# Fitting an antibody to a Neoroseomonas protein

How does an antibody grip a patch of helix and loop where charged side chains, exposed backbone and greasy surfaces sit side by side? Any polar group it covers loses water and needs a new partner, while nonpolar groups need a close fit. That is the problem posed by our target, a carph-isopro domain-containing protein from Neoroseomonas, possibly just one domain of it.

Target sequence: MLDDIHISWIPLGMVLRELVSALGGQRVVAERLGVGVTAVSNWVVRDRVPAQHRLTLWQMALDAGLDWTPPGAEALRDKLRGASEAPEAA

Starting antibody, heavy and light variable domains: VH: QVQLVQSGAELKKPGASVKLSCKASGYTFTSYAISWVKQATGQGLEWIGEIDPRRDAAYYNEKFKGRATLTADKSTSTAYMELRSLRSEDSAVYFCARETSNFVLAIWGTGTTVTVSS VL: DIQMTQSPSSLSASVGDRVTITCKASDHIDNYLAWYQQKPGQAPRLLISGASTLQTGVPSRFSGSGTGKDYTLTISSLQPEDFATYYCQQYDTLPYTFGGGTKVEIK

Folding the sequences together gives this model.
Amino acid sequence: MLDDIHISWIPLGMVLRELVSALGGQRVVAERLGVGVTAVSNWVVRDRVPAQHRLTLWQMALDAGLDWTPPGAEALRDKLRGASEAPEAA
Amino acid sequence: QVQLVQSGAELKKPGASVKLSCKASGYTFTSYAISWVKQATGQGLEWIGEIDPRRDAAYYNEKFKGRATLTADKSTSTAYMELRSLRSEDSAVYFCARETSNFVLAIWGTGTTVTVSS
Amino acid sequence: DIQMTQSPSSLSASVGDRVTITCKASDHIDNYLAWYQQKPGQAPRLLISGASTLQTGVPSRFSGSGTGKDYTLTISSLQPEDFATYYCQQYDTLPYTFGGGTKVEIK
């Protein structure tokens, strides 16, 4: 089924503002990460997350079925998606 | 090795503009934001803003918004700060500094002295 | 804006003394606090990030502590090369803001 789709352009994943909103808002994300709400607000404005929180936030996105990927992890995301969609060897 | 090389000293008259440069080397330029920090003679440090070369987006301290413009040229790995309508209180050393992945300013240029006098 | 109130503004101490510099934030900054050393004619040098994490190459006589709004830089045994001005800086909230500095003079 996915083999029928011509993918000449893959849309960029969601931005941090969209992820934070989908996870329940800035206060919810701040509480789950153990940081201040102001810190999360500033990350959203800049669309950047400190390295120490990237893996936890990515796990939260994956657990919620959301297509957010930390900056710099796009190659890993693509590798994992390609492996999971590989056809069965003949 | 990571380096930030800043442009040379500037002498300006009130009302003029100045454009300072900060050439980065030793790392992927688009991976980190560069901040600009002002230090007037005998005074403390004041954050002007940052430029994110990946997004071509700048964020400013409100005190400098409207007079400062932060830009980056990815082809030369150079960040710029332009300060317009110069006044005597703009006389200072201006540093560029690169963030770590946790946003702390760890790599600093040597500074550019700007003197504004009539 | 988060104001950073640093004290003392200056101090004199002898080689071997324990020196303590404090920094108070006007709001909680959740350990997003850096300490810098600056010598005359030089750029600031990062000593400590995250309130307590010592940067590579910084002598172990420097340490940082604190939580919430109240933070401390300690030099356990002052050395001649430690005369400088020290600044705290919060990086929790834009705009980033610095303390007013503490000039440490060697007697």
């Amino acid at each position: 089924m996915l083999d029928d789709i011509h993918i000449s352009w893959i849309p960029l994943g969601m931005v941090l503002r969209e992820l934070v909103s989908a996870l329940g808002g800035q206060r919810v994300v701040a509480e789950r990460l153990g940081v201040g709400v102001t810190a999360v607000s500033n990350w959203v404005v800049r669309d950047r997350v400190p390295a120490q929180h990237r893996l936890t936030l990515w796990q939260m996105a994956l657990d919620a079925g959301l297509d957010w990927t930390p900056p710099g992890a796009e190659a890993l995301r693509d590798k994992l998606r390609g492996a999971s969609e590989a056809p069965e060897a003949a | 090795q990571v380096q930030l090389v800043q442009s040379g000293a500037e002498l300006k008259k009130p009302g003029a503009s100045v454009k300072l440069s900060c050439k980065a080397s030793g790392y992927t330029f688009t991976s980190y934001a560069i901040s600009w920090v002002k230090q007037a003679t005998g005074q403390g440090l004041e954050w002007i803003g940052e430029i994110d070369p990946r997004r071509d987006a700048a964020y400013y301290n409100e005190k400098f918004k409207g007079r400062a413009t932060l830009t980056a040229d990815k082809s030369t790995s150079t960040a710029y700060m332009e300060l317009r309508s110069l006044r005597s209180e703009d006389s200072a050393v201006y540093f560029c500094a690169r963030e770590t992945s946790n946003f702390v300013l760890a790599i600093w240029g040597t500074g550019t002295t700007v003197t504004v006098s009539s | 804006d988060i104001q950073m109130t640093q004290s003392p503004s200056s101090l004199s101490a002898s080689v071997g003394d324990r020196v303590t510099i404090t920094c108070k934030a006007s709001d909680h900054i959740d350990n997003y606090l850096a300490w810098y050393q600056q010598k005359p004619g030089q750029a600031p040098r990062l000593l400590i990030s995250g309130a307590s994490t010592l940067q590579t190459g910084v002598p172990s006589r420097f340490s940082g502590s604190g939580t919430g709004k109240d933070y401390t830089l300690t030099i356990s045994s002052l050395q001649p090369e430690d005369f400088a001005t020290y600044y705290c800086q919060q990086y929790d909230t834009l705009p980033y803001t610095f303390g007013g500095g503490t000039k440490v003079e060697i007697k």

Numbering runs sequentially along each chain. Every structure and outcome here is a computer prediction, and none has been confirmed by experiment.

At the outset, heavy E50 forms salt bridges with target R46 and R48, and heavy E99 also pairs with R48. Heavy CDR-H3 follows the target from R46 to Q52, while the light chain reaches target G36, T38, N42, R46 and H53. We compare each variant with the template, meaning the best design so far.

## Heavy D to G at position 56

Heavy D56, in CDR-H2, has no steady contact with the target. With glycine here, predicted binding is reduced, and we keep the starting template. The complex has no reliable pose, and no lost contact explains why.

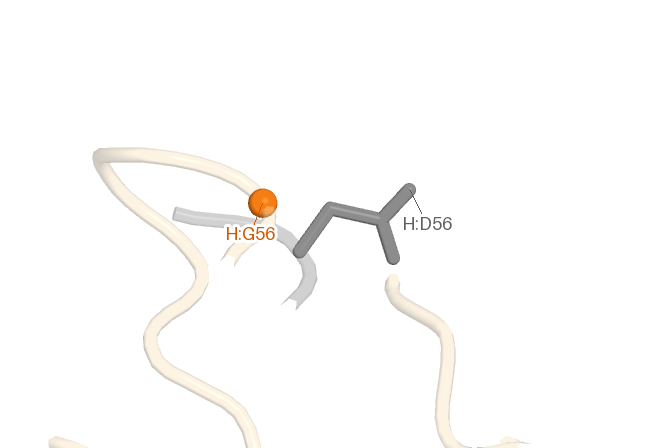
Heavy D to G at position 56, with no target residue close enough to draw; close-ups show old side chains in gray, new ones in orange and target residues in blue. In every panel, a dashed line is a polar contact in that particular model; the description keeps to bonds found in a majority of the models.

## Heavy T to D at position 100 and F to M at position 103

Both mutations lie in CDR-H3. Heavy T100 makes no lasting contact, while heavy F103 rests against target R46, R48, V49 and P50. Predicted affinity increases, and this variant becomes the template.

D100 also stays clear of the target. M103 keeps R48, V49 and P50 but leaves R46, and heavy R54 gains a salt bridge with target D47. Flexible methionine may settle in better, or the added acid may suit a site rich in arginine; we cannot separate the two.

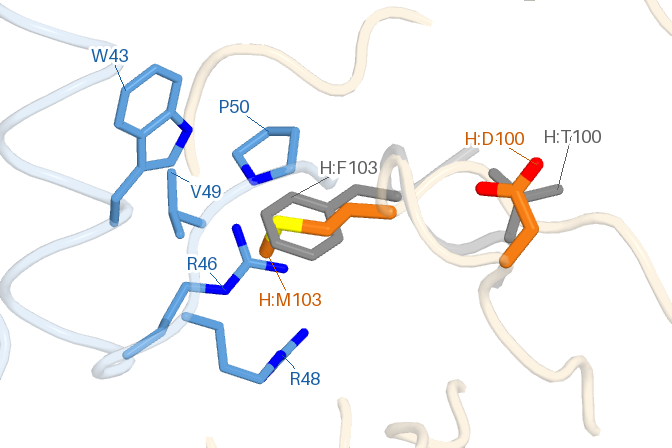
Heavy T to D at position 100 and F to M at position 103, with target W43, R46 and R48 through P50.

## Heavy D to W at position 52 and S to M at position 101

In this template, heavy D52 forms a salt bridge with target R48. The backbone of heavy S101 hydrogen-bonds to target R54 and to the backbone of target A51. The modelled interaction gets weaker, so we drop both mutations.

No dependable pose emerges. Losing the charge could matter, as could adding bulk at either position.

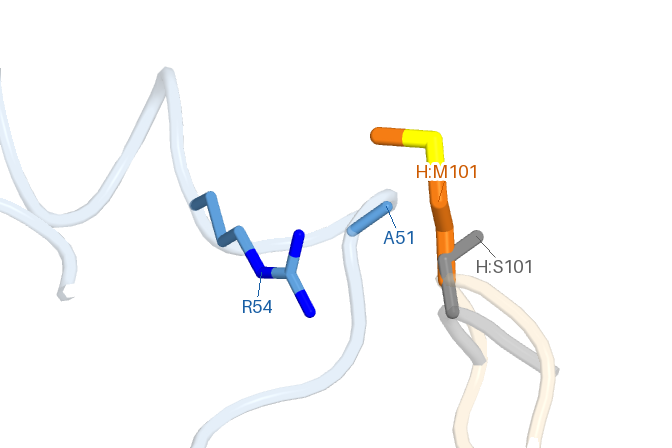
Heavy S to M at position 101, with target A51 and R54.

## Heavy D to T at position 52 and R to G at position 55

Heavy D52 pairs with target R48, while heavy R55 bonds to the backbone of target R46 and leans on D47. Predicted binding is reduced, and the template stays.

T52 only grazes R48, G55 makes no steady contact, and heavy R54 loses its bonds to target D47. New contacts form, including a salt bridge from heavy E99 to target R46, but they apparently cannot replace the CDR-H2 network.

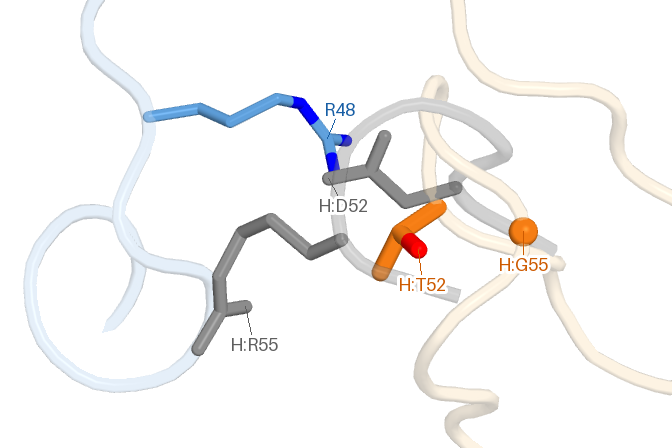
Heavy D to T at position 52 and R to G at position 55, with target R48 and the old binder laid onto the new pose.

## Light L to F at position 94

Light L94, in CDR-L3, lies against target R46. With phenylalanine, predicted affinity decreases sharply, and we keep leucine. The model finds no convincing pose. A rigid ring may simply be too large beside an arginine that several antibody residues already surround.

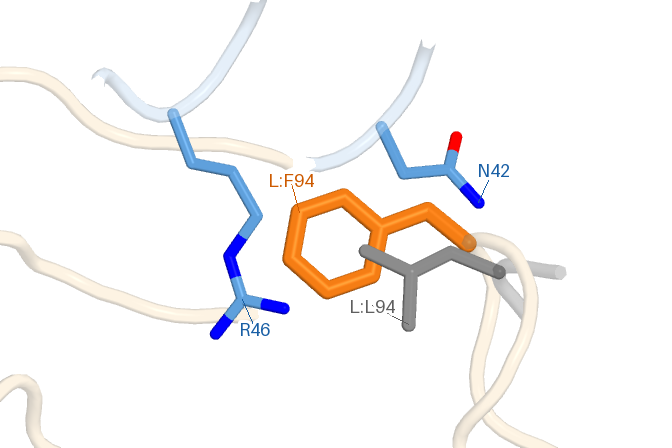
Light L to F at position 94, with target N42 and R46.

## Heavy N to K at position 102 and light N to G at position 31

Heavy N102 hydrogen-bonds to the backbone of target A51 and Q52; light N31 has no regular partner. The modelled interaction gets weaker, and neither mutation is kept.

K102 merely brushes target P50 and Q52, and G31 makes no steady contact. The lost hydrogen bonds are a plausible cause, though the glycine could also affect CDR-L1.

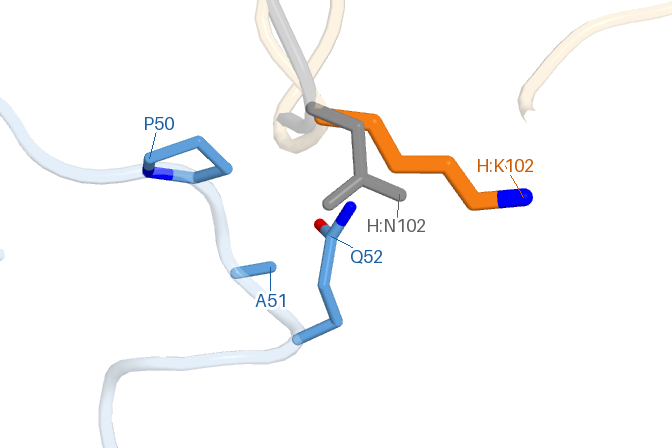
Heavy N to K at position 102, with target P50, A51 and Q52.

## Heavy R to S at position 54

Heavy R54 holds target D47 through a salt bridge and a hydrogen bond to its backbone. Predicted binding is reduced, so arginine stays. Serine, short and neutral, makes no lasting contact, and the likely cost is a looser hold on D47 with nothing to compensate.

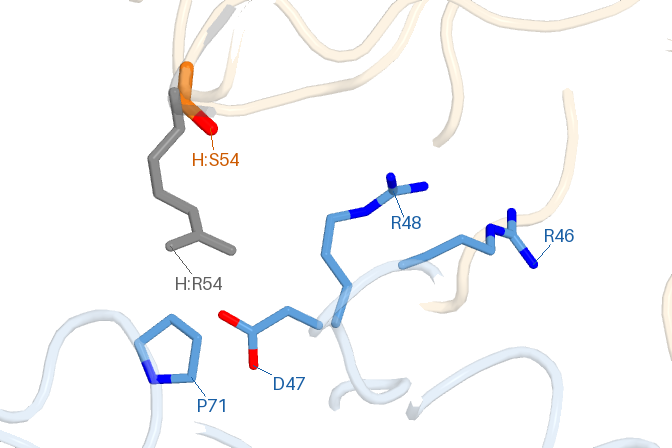
Heavy R to S at position 54, with target R46, D47, R48 and P71.

## Heavy D to W at position 52

Here the salt bridge partner of target R48, heavy D52, changes alone. Predicted affinity decreases, leaving the template as it is.

W52 lies across target D47 and R48 but cannot pair charges. Heavy R54 abandons D47 for target E74, and heavy R55 trades its bond to the R46 backbone for a salt bridge with D47. As with threonine, the neighbours rearrange, suggesting that aspartate helps organize this loop's contacts.

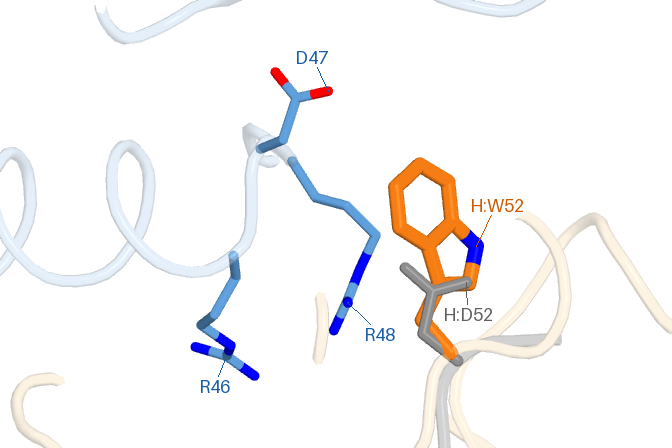
Heavy D to W at position 52, with target R46, D47 and R48.

## Light Y to M at position 32

Light Y32, in CDR-L1, hydrogen-bonds to target H53. With methionine, predicted binding is improved, and we have a new template.

The hydrogen bond is gone, but M32 nestles against target V35 and W43, and light D30 also comes to rest on V35. Covering this nonpolar patch with a flexible side chain seems worth more than the polar contact.

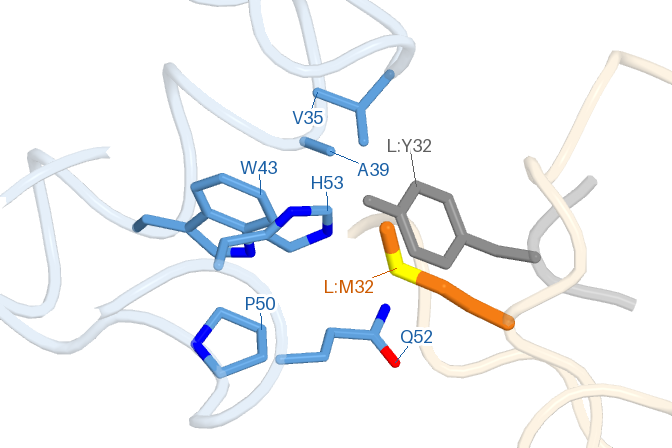
Light Y to M at position 32, with target residues including V35, W43 and H53.

## Heavy S to V at position 101 and M to W at position 103

Heavy S101 bonds backbone to backbone with target A51, and heavy M103 sits on target R48, V49 and P50. The modelled interaction gets much weaker, and we discard the pair.

There is no trustworthy pose to inspect. Both side chains grow and may crowd CDR-H3, but we cannot blame either alone.

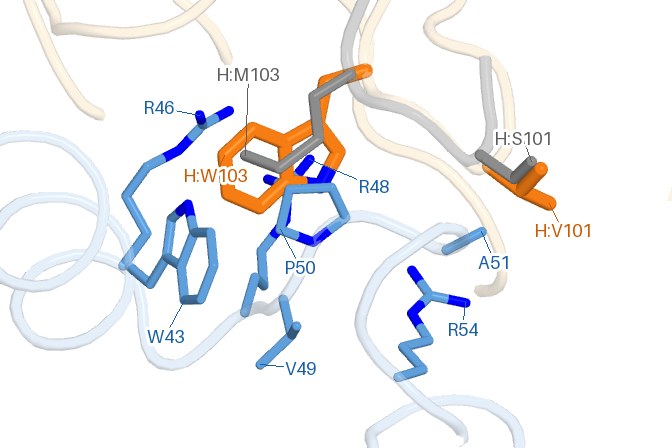
Heavy S to V at position 101 and M to W at position 103, with target residues including W43 and R48 through A51.

## Light D to Q at position 92

Light D92, in CDR-L3, makes only glancing contact with target A39. With glutamine, predicted affinity increases greatly, and this becomes the template.

Q92 fits against target T38 and A39, and its backbone hydrogen-bonds to N42. Light T93 takes over from light L94 in packing against N42, and heavy M103 reaches target W43. A longer, neutral side chain is probably easier to bury against this uncharged stretch of helix, letting both chains settle closer.

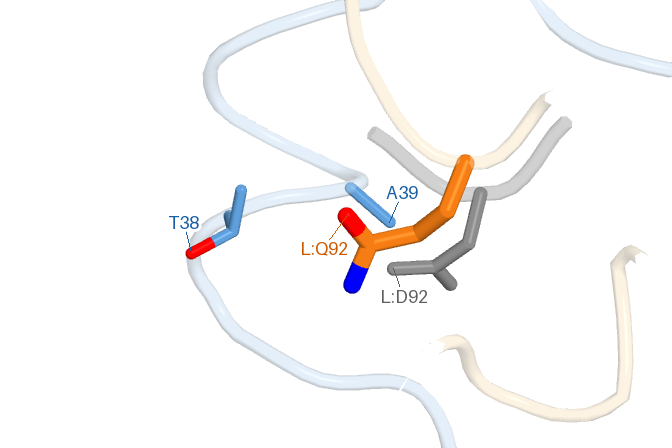
Light D to Q at position 92, with target T38 and A39.

## Light L to I at position 94

Light L94 now rests on target R46 and bonds through its backbone to N42. Predicted binding is unchanged, so leucine remains. Isoleucine preserves both contacts, and heavy N102 picks up target P50. Alongside the phenylalanine result, this suggests room for an aliphatic side chain of about this size.

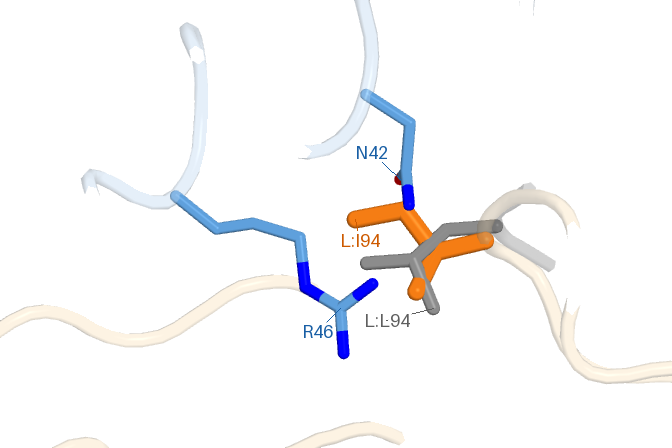
Light L to I at position 94, with target N42 and R46.

## Heavy N to E at position 102

Heavy N102 bonds to the backbone of target A51 and Q52. Predicted affinity holds about level, and we keep asparagine. E102 lies against both residues and hydrogen-bonds to the backbone and side chain of Q52. One set of polar contacts appears to substitute for another.

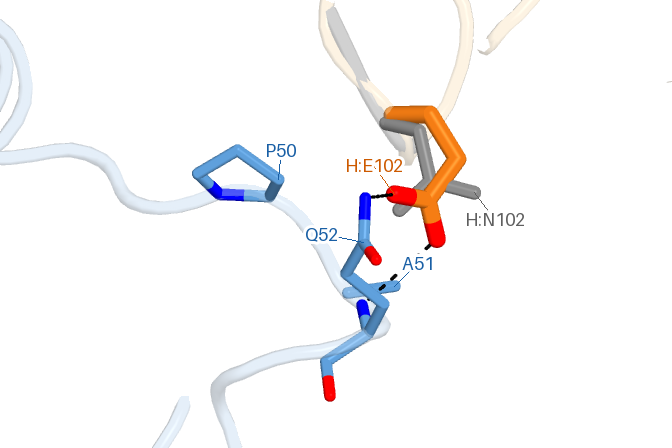
Heavy N to E at position 102, with target P50, A51 and Q52.

## Heavy S to T at position 101

Heavy S101 uses its backbone to bond with target A51 and R54. The modelled interaction is essentially unchanged, and serine stays. Threonine keeps the same bonds, so an extra methyl group seems tolerable while the backbone stays in place.

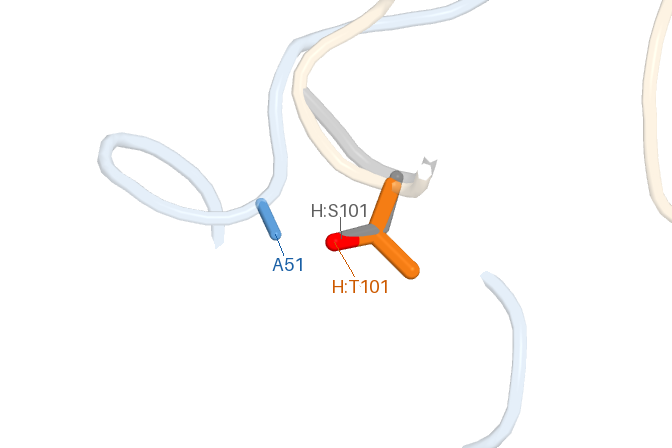
Heavy S to T at position 101, with target A51.

## Heavy D to G at position 56

We return to heavy D56, which still has no steady target contact. This time predicted binding is unchanged, and the mutation is not carried forward. Glycine makes no contact either. Its effect seems to depend on the template; perhaps the present interface better tolerates a flexible loop.

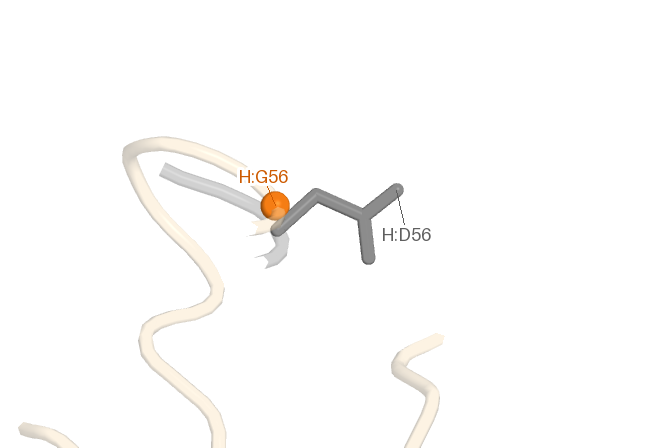
Heavy D to G at position 56, with no target residue near enough to draw.

## Heavy N to A at position 102 and M to S at position 103

Heavy N102 bonds to the backbone of target A51 and Q52, while heavy M103 covers target W43, R48, V49 and P50. Predicted affinity decreases steeply, and the template stands.

No reliable pose remains. Shrinking both residues presumably removes hydrogen bonding and nonpolar packing together, in shares we cannot tell.

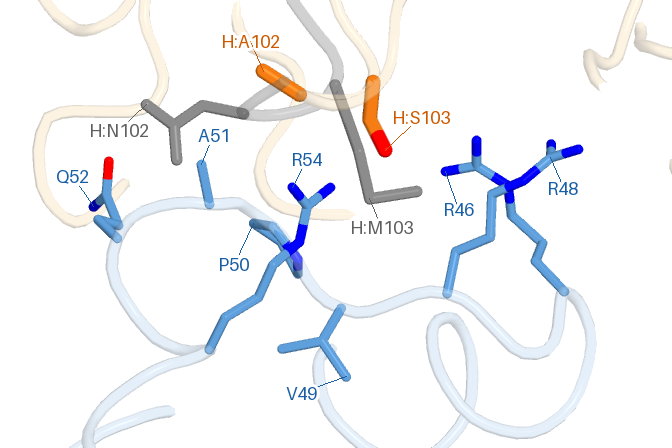
Heavy N to A at position 102 and M to S at position 103, with target residues including R48 through Q52.

## Heavy M to W at position 103 and light M to S at position 32

Both methionines touch target W43, and heavy M103 also covers R48, V49 and P50. Predicted binding is greatly reduced, so both stay.

W103 keeps those contacts and adds target R46, but S32 loses its hold. The salt bridges from heavy D52 and R54 disappear, as does light Q92's contact with target T38. Tryptophan may wedge the interface apart, serine may leave W43 poorly covered, or both.

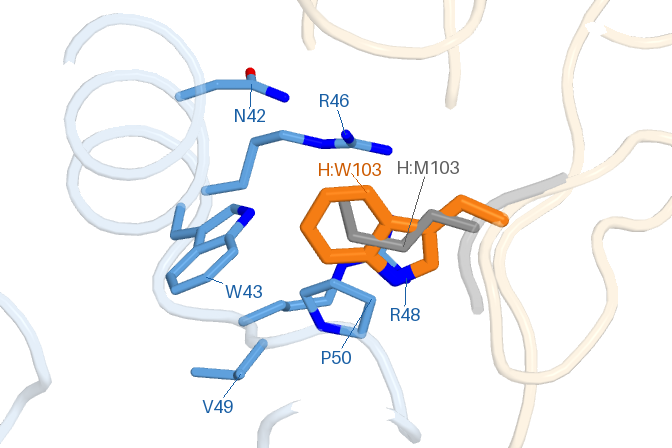
Heavy M to W at position 103, with target residues including W43, R46 and R48.

## Heavy R to Q at position 54

Heavy R54 grips both the charge and the backbone of target D47. With glutamine, predicted affinity is about the same, and we retain arginine.

Q54 makes no steady contact, but heavy R55 leaves the backbone of target R46, takes over both bonds to D47 and leans on R48. That handover, unseen with serine on an earlier template, may explain the different outcome.

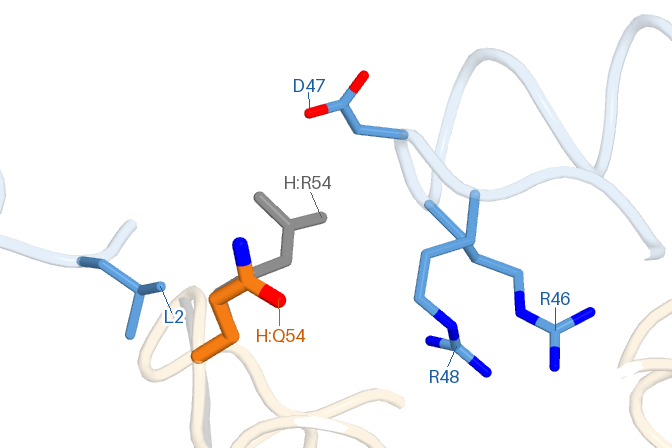
Heavy R to Q at position 54, with target L2, R46, D47 and R48.

## What this target wants from a binder

The best design carries heavy T to D at position 100 and F to M at position 103, with light Y to M at position 32 and D to Q at position 92. Its predicted binding is greatly improved over the start, and its interface is modelled with confidence.

Final sequence: VH: QVQLVQSGAELKKPGASVKLSCKASGYTFTSYAISWVKQATGQGLEWIGEIDPRRDAAYYNEKFKGRATLTADKSTSTAYMELRSLRSEDSAVYFCAREDSNMVLAIWGTGTTVTVSS VL: DIQMTQSPSSLSASVGDRVTITCKASDHIDNMLAWYQQKPGQAPRLLISGASTLQTGVPSRFSGSGTGKDYTLTISSLQPEDFATYYCQQYQTLPYTFGGGTKVEIK

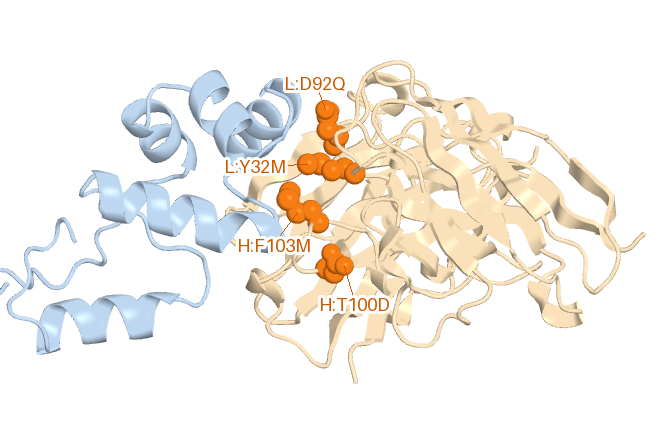
The final complex, with the target in pale blue, the antibody in pale orange and side chains that differ from the start as orange spheres.

The predictions favor acids facing target R46 and R48, supplied by heavy E50, D52 and E99, and an arginine at heavy 54 or 55 that can hold target D47. Heavy Y59 and light Y96 add hydrogen bonds at target V45 and R46, though neither is varied here. Along target A51 and Q52, serine or threonine suits heavy 101, and asparagine or glutamate suits heavy 102.

Around target W43, the predictions favor flexible nonpolar side chains: methionine at light 32 and, less certainly because it never changes alone, at heavy 103. They prefer neutral glutamine to aspartate at light 92, against target T38 and A39, and leucine or isoleucine at light 94.

They argue against phenylalanine at light 94 and against giving up the acid at heavy 52. Paired mutations also suggest caution with tryptophan or serine at heavy 103, lysine or alanine at heavy 102, methionine or valine at heavy 101, and serine at light 32.